Nanobody designs against a Methanoplanus FeoA family protein

Target, the FeoA family protein: MNSYLICELKRGDKGRVTEVKKYTEELGSMGISPGSHFKVLTKDPESGPVKLLVDKGRSRVLIKKEIAENVLVIKD

Starting nanobody, numbered sequentially: QVQLQESGGGLVQAGGSLRLSCAASGSILPISTAGWYRQAPGKQRELVAAIYSDGSTNYANSVKGRFTISRDNAANTVYLQMNSLKPEDTAVYYCNVEFSLGDLAVFSYWGQGTQVTVSS

Modelled complex:
Amino acid sequence: MNSYLICELKRGDKGRVTEVKKYTEELGSMGISPGSHFKVLTKDPESGPVKLLVDKGRSRVLIKKEIAENVLVIKD
Amino acid sequence: QVQLQESGGGLVQAGGSLRLSCAASGSILPISTAGWYRQAPGKQRELVAAIYSDGSTNYANSVKGRFTISRDNAANTVYLQMNSLKPEDTAVYYCNVEFSLGDLAVFSYWGQGTQVTVSS
Repeated sequence: MNSYLICELKRGDKGRVTEVKKYTEELGSMGISPGSHFKVLTKDPESGPVKLLVDKGRSRVLIKKEIAENVLVIKD
Repeated sequence: QVQLQESGGGLVQAGGSLRLSCAASGSILPISTAGWYRQAPGKQRELVAAIYSDGSTNYANSVKGRFTISRDNAANTVYLQMNSLKPEDTAVYYCNVEFSLGDLAVFSYWGQGTQVTVSS
């Protein structure tokens, strides 16, 4: 399995978080922590925000590039 | 773990009042924007009322003057006071709560919905 940053993914990608490099406590409390599942709902093609389904499908989160560059994942 | 608990729905006669509550727990982030939406059978979900981080509000034209959105930041709770209820207000009401991590992320959660039935 290859490791990716969230910002490298595309619509429809699913996977698990492996590492959160910044805002660890805040993101973890909201369902983004090592082992958490996610799905990419939308992504601006360039460097725009990424919309994810997280927290066991309970939350839709819009994250900007600074967050997306600091969350490592593996794809399903 | 974030949870939303909706309450206050039920059956009421036309002209009556109900107060909906949506209590958020489990978040270390503050609520930024919150709102109430409703969906009647066979219709799309529509915005009823929103309250923004600066305290400003927005209401659907059909409820202006009858409904009031408010919040208690200390209790992480959003309210919808519904007065002068009409049968046309019958729907499932959903709260939507957004939590912000500065300007970097916005987490959106929906409540499970609470039925409001207004009889004539």

All structures here are predictions, and the outcomes are computed from them rather than measured.

Design 1. L104P/A105K/V106D, all in CDR3, underperforms the starting nanobody badly in silico. In that parent, L104 sits against target Y23, E66 and I67, A105 touches target I63, and the backbones of 104 and 106 hydrogen bond with target K64 and L62. The variant has no reliable pose, but proline cannot donate a backbone hydrogen bond, and the new charges may also disturb this strand-like pairing.

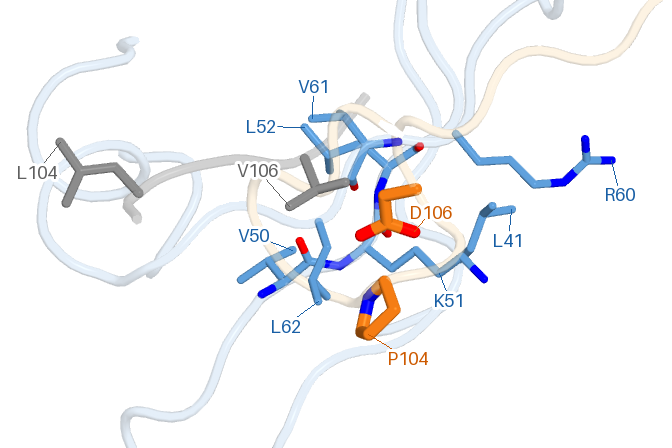
L104P and V106D overlaid on the parent's pose near target R60, V61 and L62, with old side chains gray, new ones orange and target residues blue. Here and below, any dashes link polar atoms that lie close in one sampled model; some don't hold up in repeat predictions, and the text doesn't count them.

Design 2. S27N/I28N/L101I/Y109F comes out far behind in the prediction. In CDR1, I28 lies against target E25, E26 and S29, whereas the polar N28 only grazes E25. F109 lacks the hydroxyl of Y109 and loses the hydrogen bond to target D55. I101 keeps the leucine's contacts and adds target I67, so the losses at 28 and 109 seem the likelier causes.

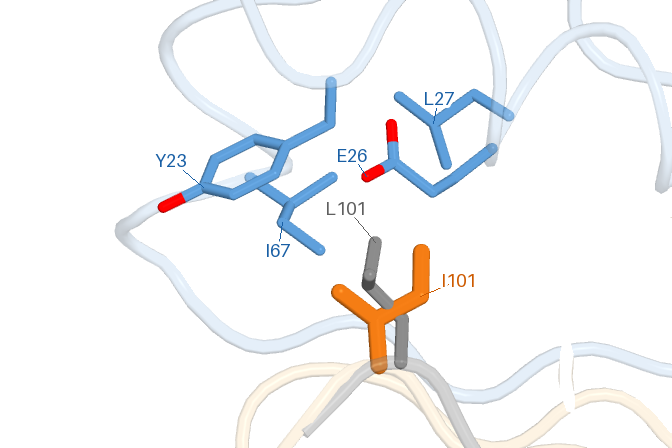
L101I beside target Y23, E26, L27 and I67.

Design 3. With G26M/L29R/S108I/Y109I, the nanobody underperforms by a wide margin in silico. L29 rests on target E26 and M30, but neither R29 nor M26 finds a lasting contact. I108 keeps the backbone pairing with target R60 while the hydrogen bond to target S59 disappears, and I109 hardly reaches the surface that tyrosine covers. Both loops loosen together.

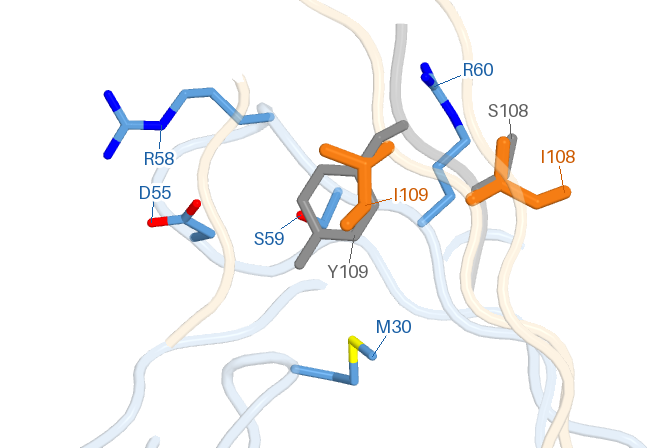
Y109I and S108I with target M30, D55, R58, S59 and R60.

Design 4. I28K/L29F/L101I/V106I comes out behind the parent in the prediction. K28 retains only target S29, I101 retains only target E26, and the unchanged Y109 lets go of target D55. F29 and I106 preserve their predecessors' contacts, so thinner packing around 28 and 101 is a plausible explanation.

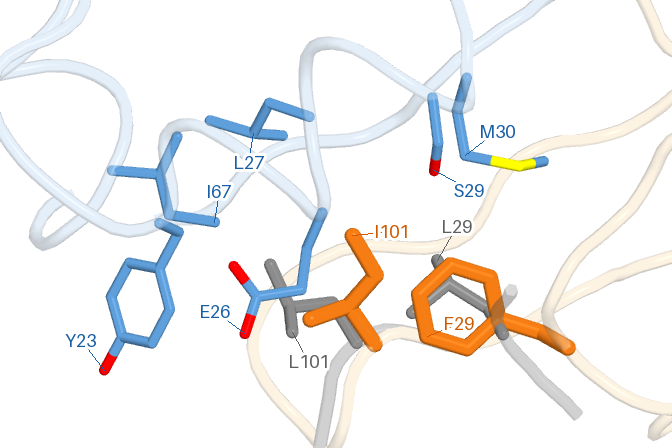
L101I and L29F near target Y23, E26, L27 and M30.

Design 5. G102L/F107L/Y109T outperforms the parent in silico. L102 gives CDR3 a new nonpolar contact with target Y23, while the smaller L107 keeps target M30 and V61 but gives up L27 and I32. T109 hydrogen bonds to target S59, and the nanobody's N-terminus rearranges: Q1 takes over the bond to target D55, and V2 pairs its backbone with target S29. A smaller residue at 109 may make room for this, though no change is tested alone. This design becomes the parent.

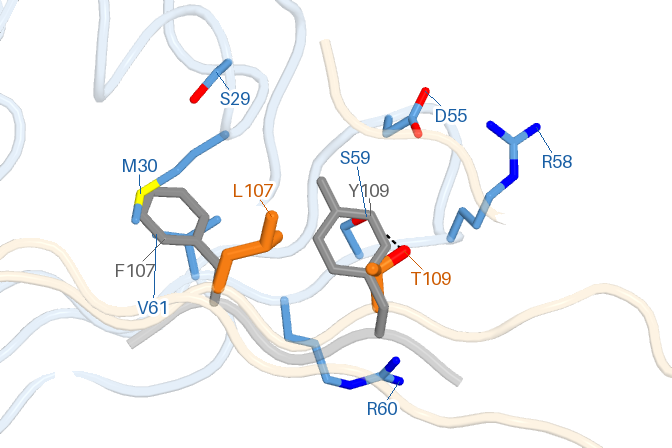
F107L and Y109T among target M30, D55, S59 and V61.

Design 6. The prediction puts I28S/V106I/T109Y far behind the new parent. S28 trades packing on target E25 and E26 for a hydrogen bond to target S29, and I106 keeps its backbone pairing. Y109 reclaims target D55, while the Q1 bond to D55 and the V2 bond to S29 vanish. Tyrosine and the N-terminus may be competing for the same site.

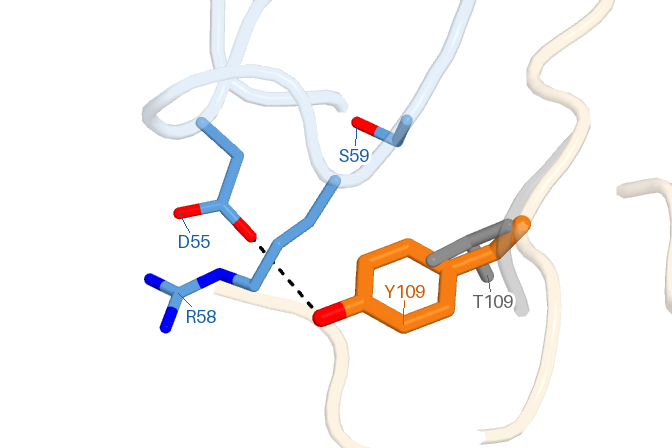
T109Y beside target D55, R58 and S59.

Design 7. S27T/L107P/T109Y underperforms heavily in silico, with no dependable pose to inspect. In the parent, L107 covers target M30 and V61 and lies between residues that pair with the target's strand. Proline could distort that stretch, and the T109 bond to target S59 is given up as well.

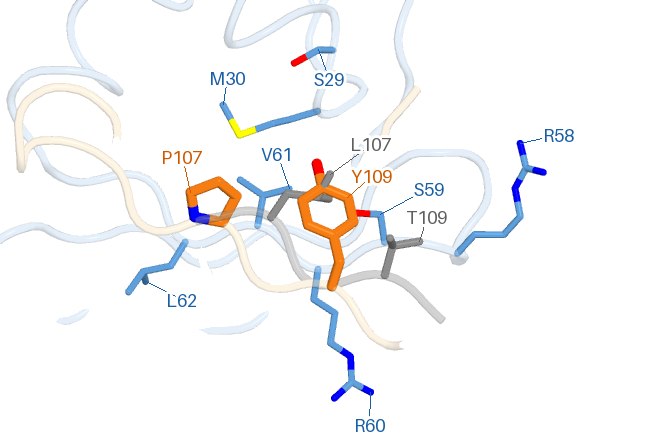
L107P and T109Y near target M30, S59, R60 and V61.

Design 8. T33N/V106I/L107F comes out about level with the parent in the prediction. I106 adds packing on target L62 and F107 adds target S59, but L101 loses target L27 and A105 loses target M30. Position 33 stays off the interface. The gains and losses may simply cancel, and the parent is kept.

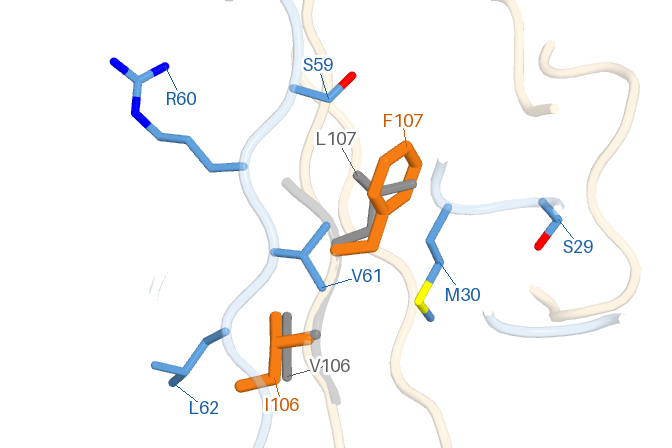
L107F and V106I with target M30, S59, V61 and L62.

Design 9. In silico, S27L/S100A/S108F underperforms the parent. L27 on the nanobody loses the serine's faint touch on target S29, A100 still just brushes target M30, and F108 keeps the backbone pairing with target R60. The added hydrophobic side chains find no new partners, but the contacts do not really explain the drop.

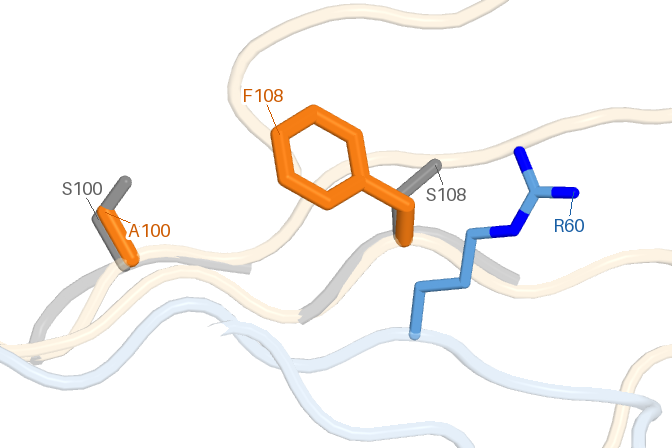
S108F and S100A, with target R60.

Design 10. S27Y/F99H/A105T comes out a long way behind in the prediction and yields no trustworthy pose. In the parent, S27 and F99 only skim the target, whereas A105 tucks against target M30 and I63. A branched, polar threonine may fit poorly there, though the other changes could also upset the loops.

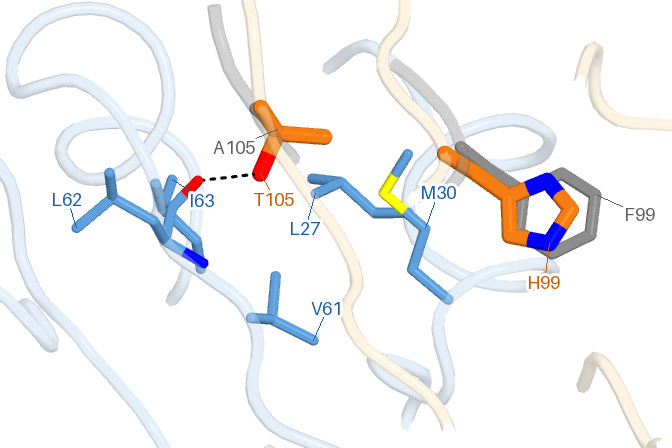
A105T and F99H near target L27, M30 and I63.

Design 11. G26I/I28K/L107F underperforms in silico. K28 forms a salt bridge with target E25 in place of packing on E25 and E26, and I26 stays clear of the target. F107 makes the same contacts as in design 8, but L101 and L102 lose target L27 and Y23, respectively. Since that design tolerates F107, suspicion falls on CDR1, where an exposed salt bridge may be a poor substitute for packing.

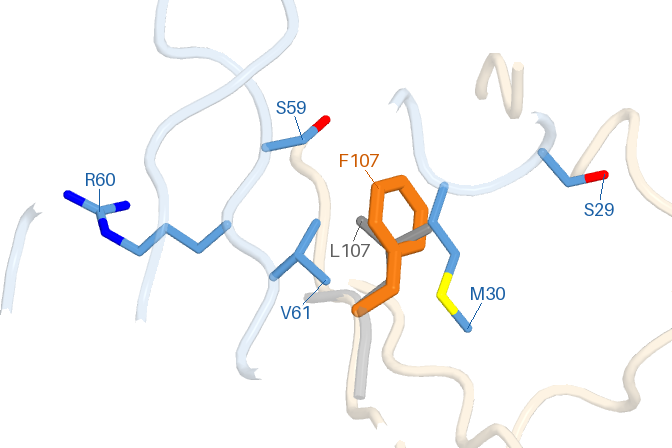
L107F with target M30, S59 and V61.

Design 12. N58K/V106I/L107F roughly ties with the parent in the prediction. The nanobody's position 58, in CDR2, makes no lasting contact as either residue. As in design 8, I106 gains target L62, F107 gains target S59 and L101 loses target L27. This pair of changes again appears neutral, and the parent stays.

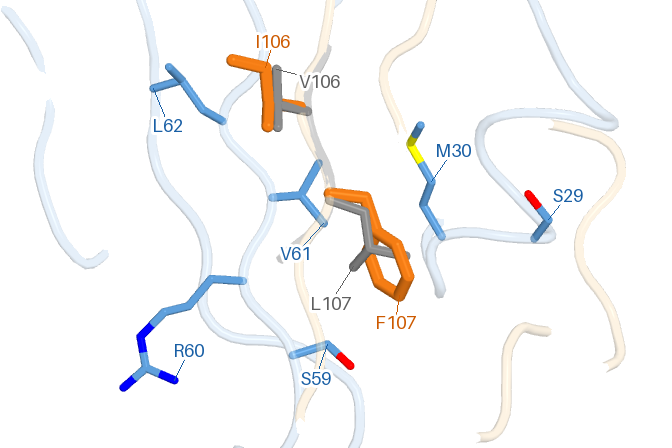
L107F and V106I beside target M30, S59, V61 and L62.

Design 13. I28L/L29F/S32N comes out ahead in the prediction. L28 holds target E25 and E26 and adds S29, and F29 extends from target E26 onto M30, a good partner for an aromatic ring. N32 stays off the target, and L101 loses target L27. Broader nonpolar coverage of this helix probably accounts for the gain. All these changes carry into the new parent.

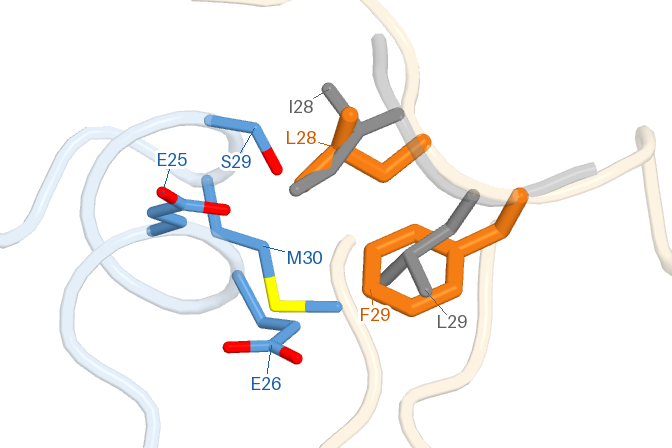
I28L and L29F against target E25, E26, S29 and M30.

Design 14. L28S/F29A/L104I/A105W underperforms sharply in silico. The small S28 and A29 both lose their hold on the target helix. I104 keeps target I67 and the backbone bond to K64 but drops Y23 and E66, and L101 comes away from target Y23 and E26. W105 adds target M30, evidently too little to compensate, and its bulk may even push the loop outward.

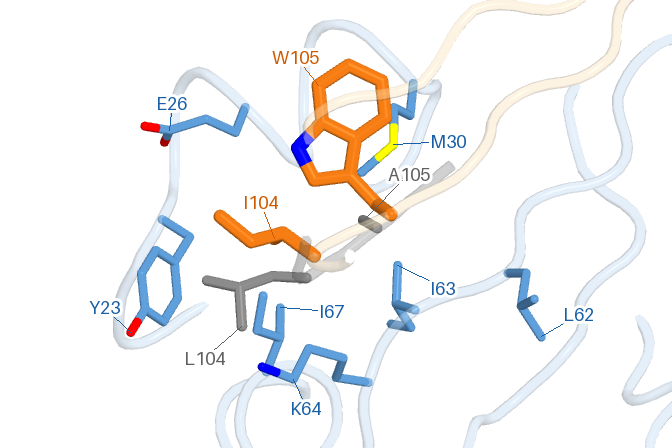
L104I and A105W among target Y23, M30, I63, K64 and I67.

Design 15. T33N/S100K/V106I/S108R outperforms the parent in silico. The only added contact is I106 packing on target L62. R108 keeps the backbone pairing with target R60, K100 only skims target M30, and N33 remains off the interface. T33N and V106I also appear in the level design 8, so the basic residues or the different background may matter, but the contacts leave this open. This design becomes the parent.

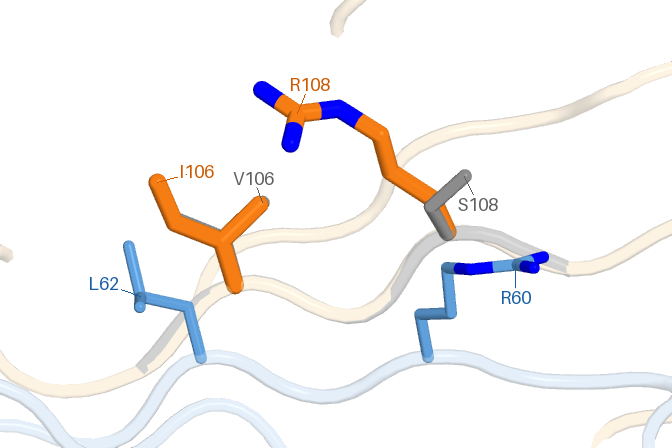
V106I and S108R beside target R60 and L62.

Design 16. L28F/F29I/L104V/A105H falls far behind in the prediction, and no pose is reliable. It alters the CDR1 pair covering the target helix, shortens the leucine that reaches target Y23, E66 and I67, and puts histidine where alanine sits close to target L27, M30, L62 and I63. Any of these could spoil the fit.

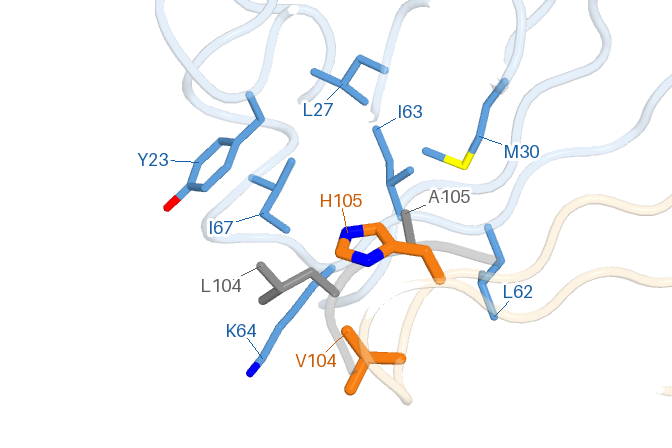
A105H and L104V near target Y23, M30, I63 and I67.

Design 17. L28F/L104A/I106H/R108N underperforms greatly in silico, again without a credible pose. Alanine would remove most of the packing at 104, and histidine replaces the isoleucine lying on target L62. Lost nonpolar contact is a reasonable guess, though F28 and N108 cannot be ruled out.

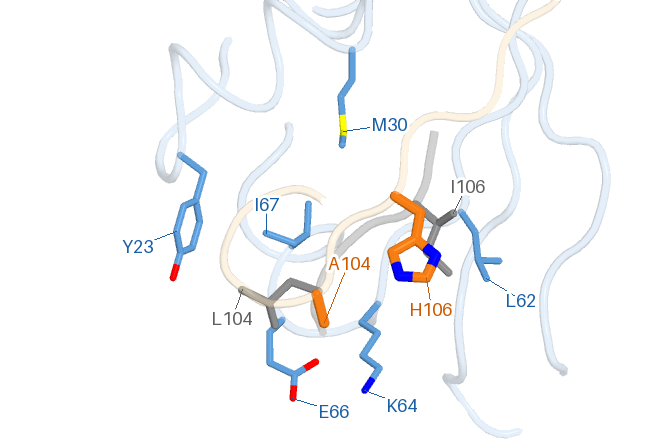
L104A and I106H overlaid on the parent's pose near target Y23, L62, K64, E66 and I67.

The best overall is design 15, which combines the changes of designs 5, 13 and 15 and comes out far ahead of the start, with a confidently predicted interface: QVQLQESGGGLVQAGGSLRLSCAASGSLFPINNAGWYRQAPGKQRELVAAIYSDGSTNYANSVKGRFTISRDNAANTVYLQMNSLKPEDTAVYYCNVEFKLLDLAILRTWGQGTQVTVSS

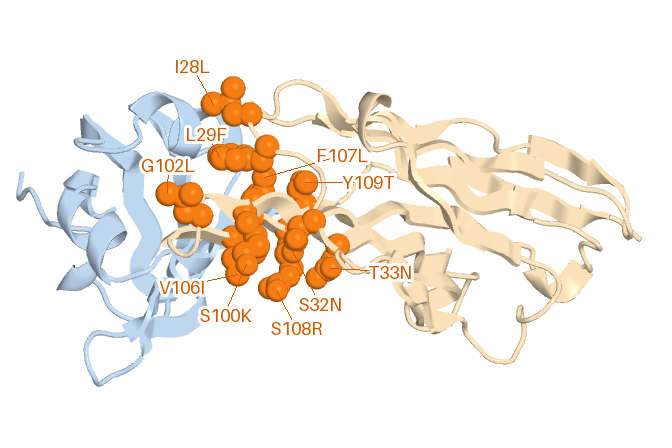
The final complex, with the target pale blue, the nanobody pale orange and side chains that differ from the start as orange spheres.

The predictions favor a CDR3 that runs alongside the target's strand, with the backbones of nanobody residues 104, 106, 108 and 110 bonding to target K64, L62, R60 and R58. Along it, they favor leucine at 101 and 104 against target Y23 and its helical neighbors, alanine at 105, isoleucine or valine at 106, and leucine or phenylalanine at 107 over target M30. Threonine at 109 bonds to target S59 and appears to leave D55 available to the nanobody's Q1. In CDR1, the preferred pair is L28 and F29, covering target E25, E26, S29 and M30. L102, K100 and R108 belong to improved designs, but their side chains' roles are less certain.

The predictions disfavor proline in the paired stretch, any tested replacement for L104 or A105, small or charged residues at 28 and 29, and larger residues at 26 and 27. Because these changes always come in groups, the overall pattern is firmer than the verdict on any single one.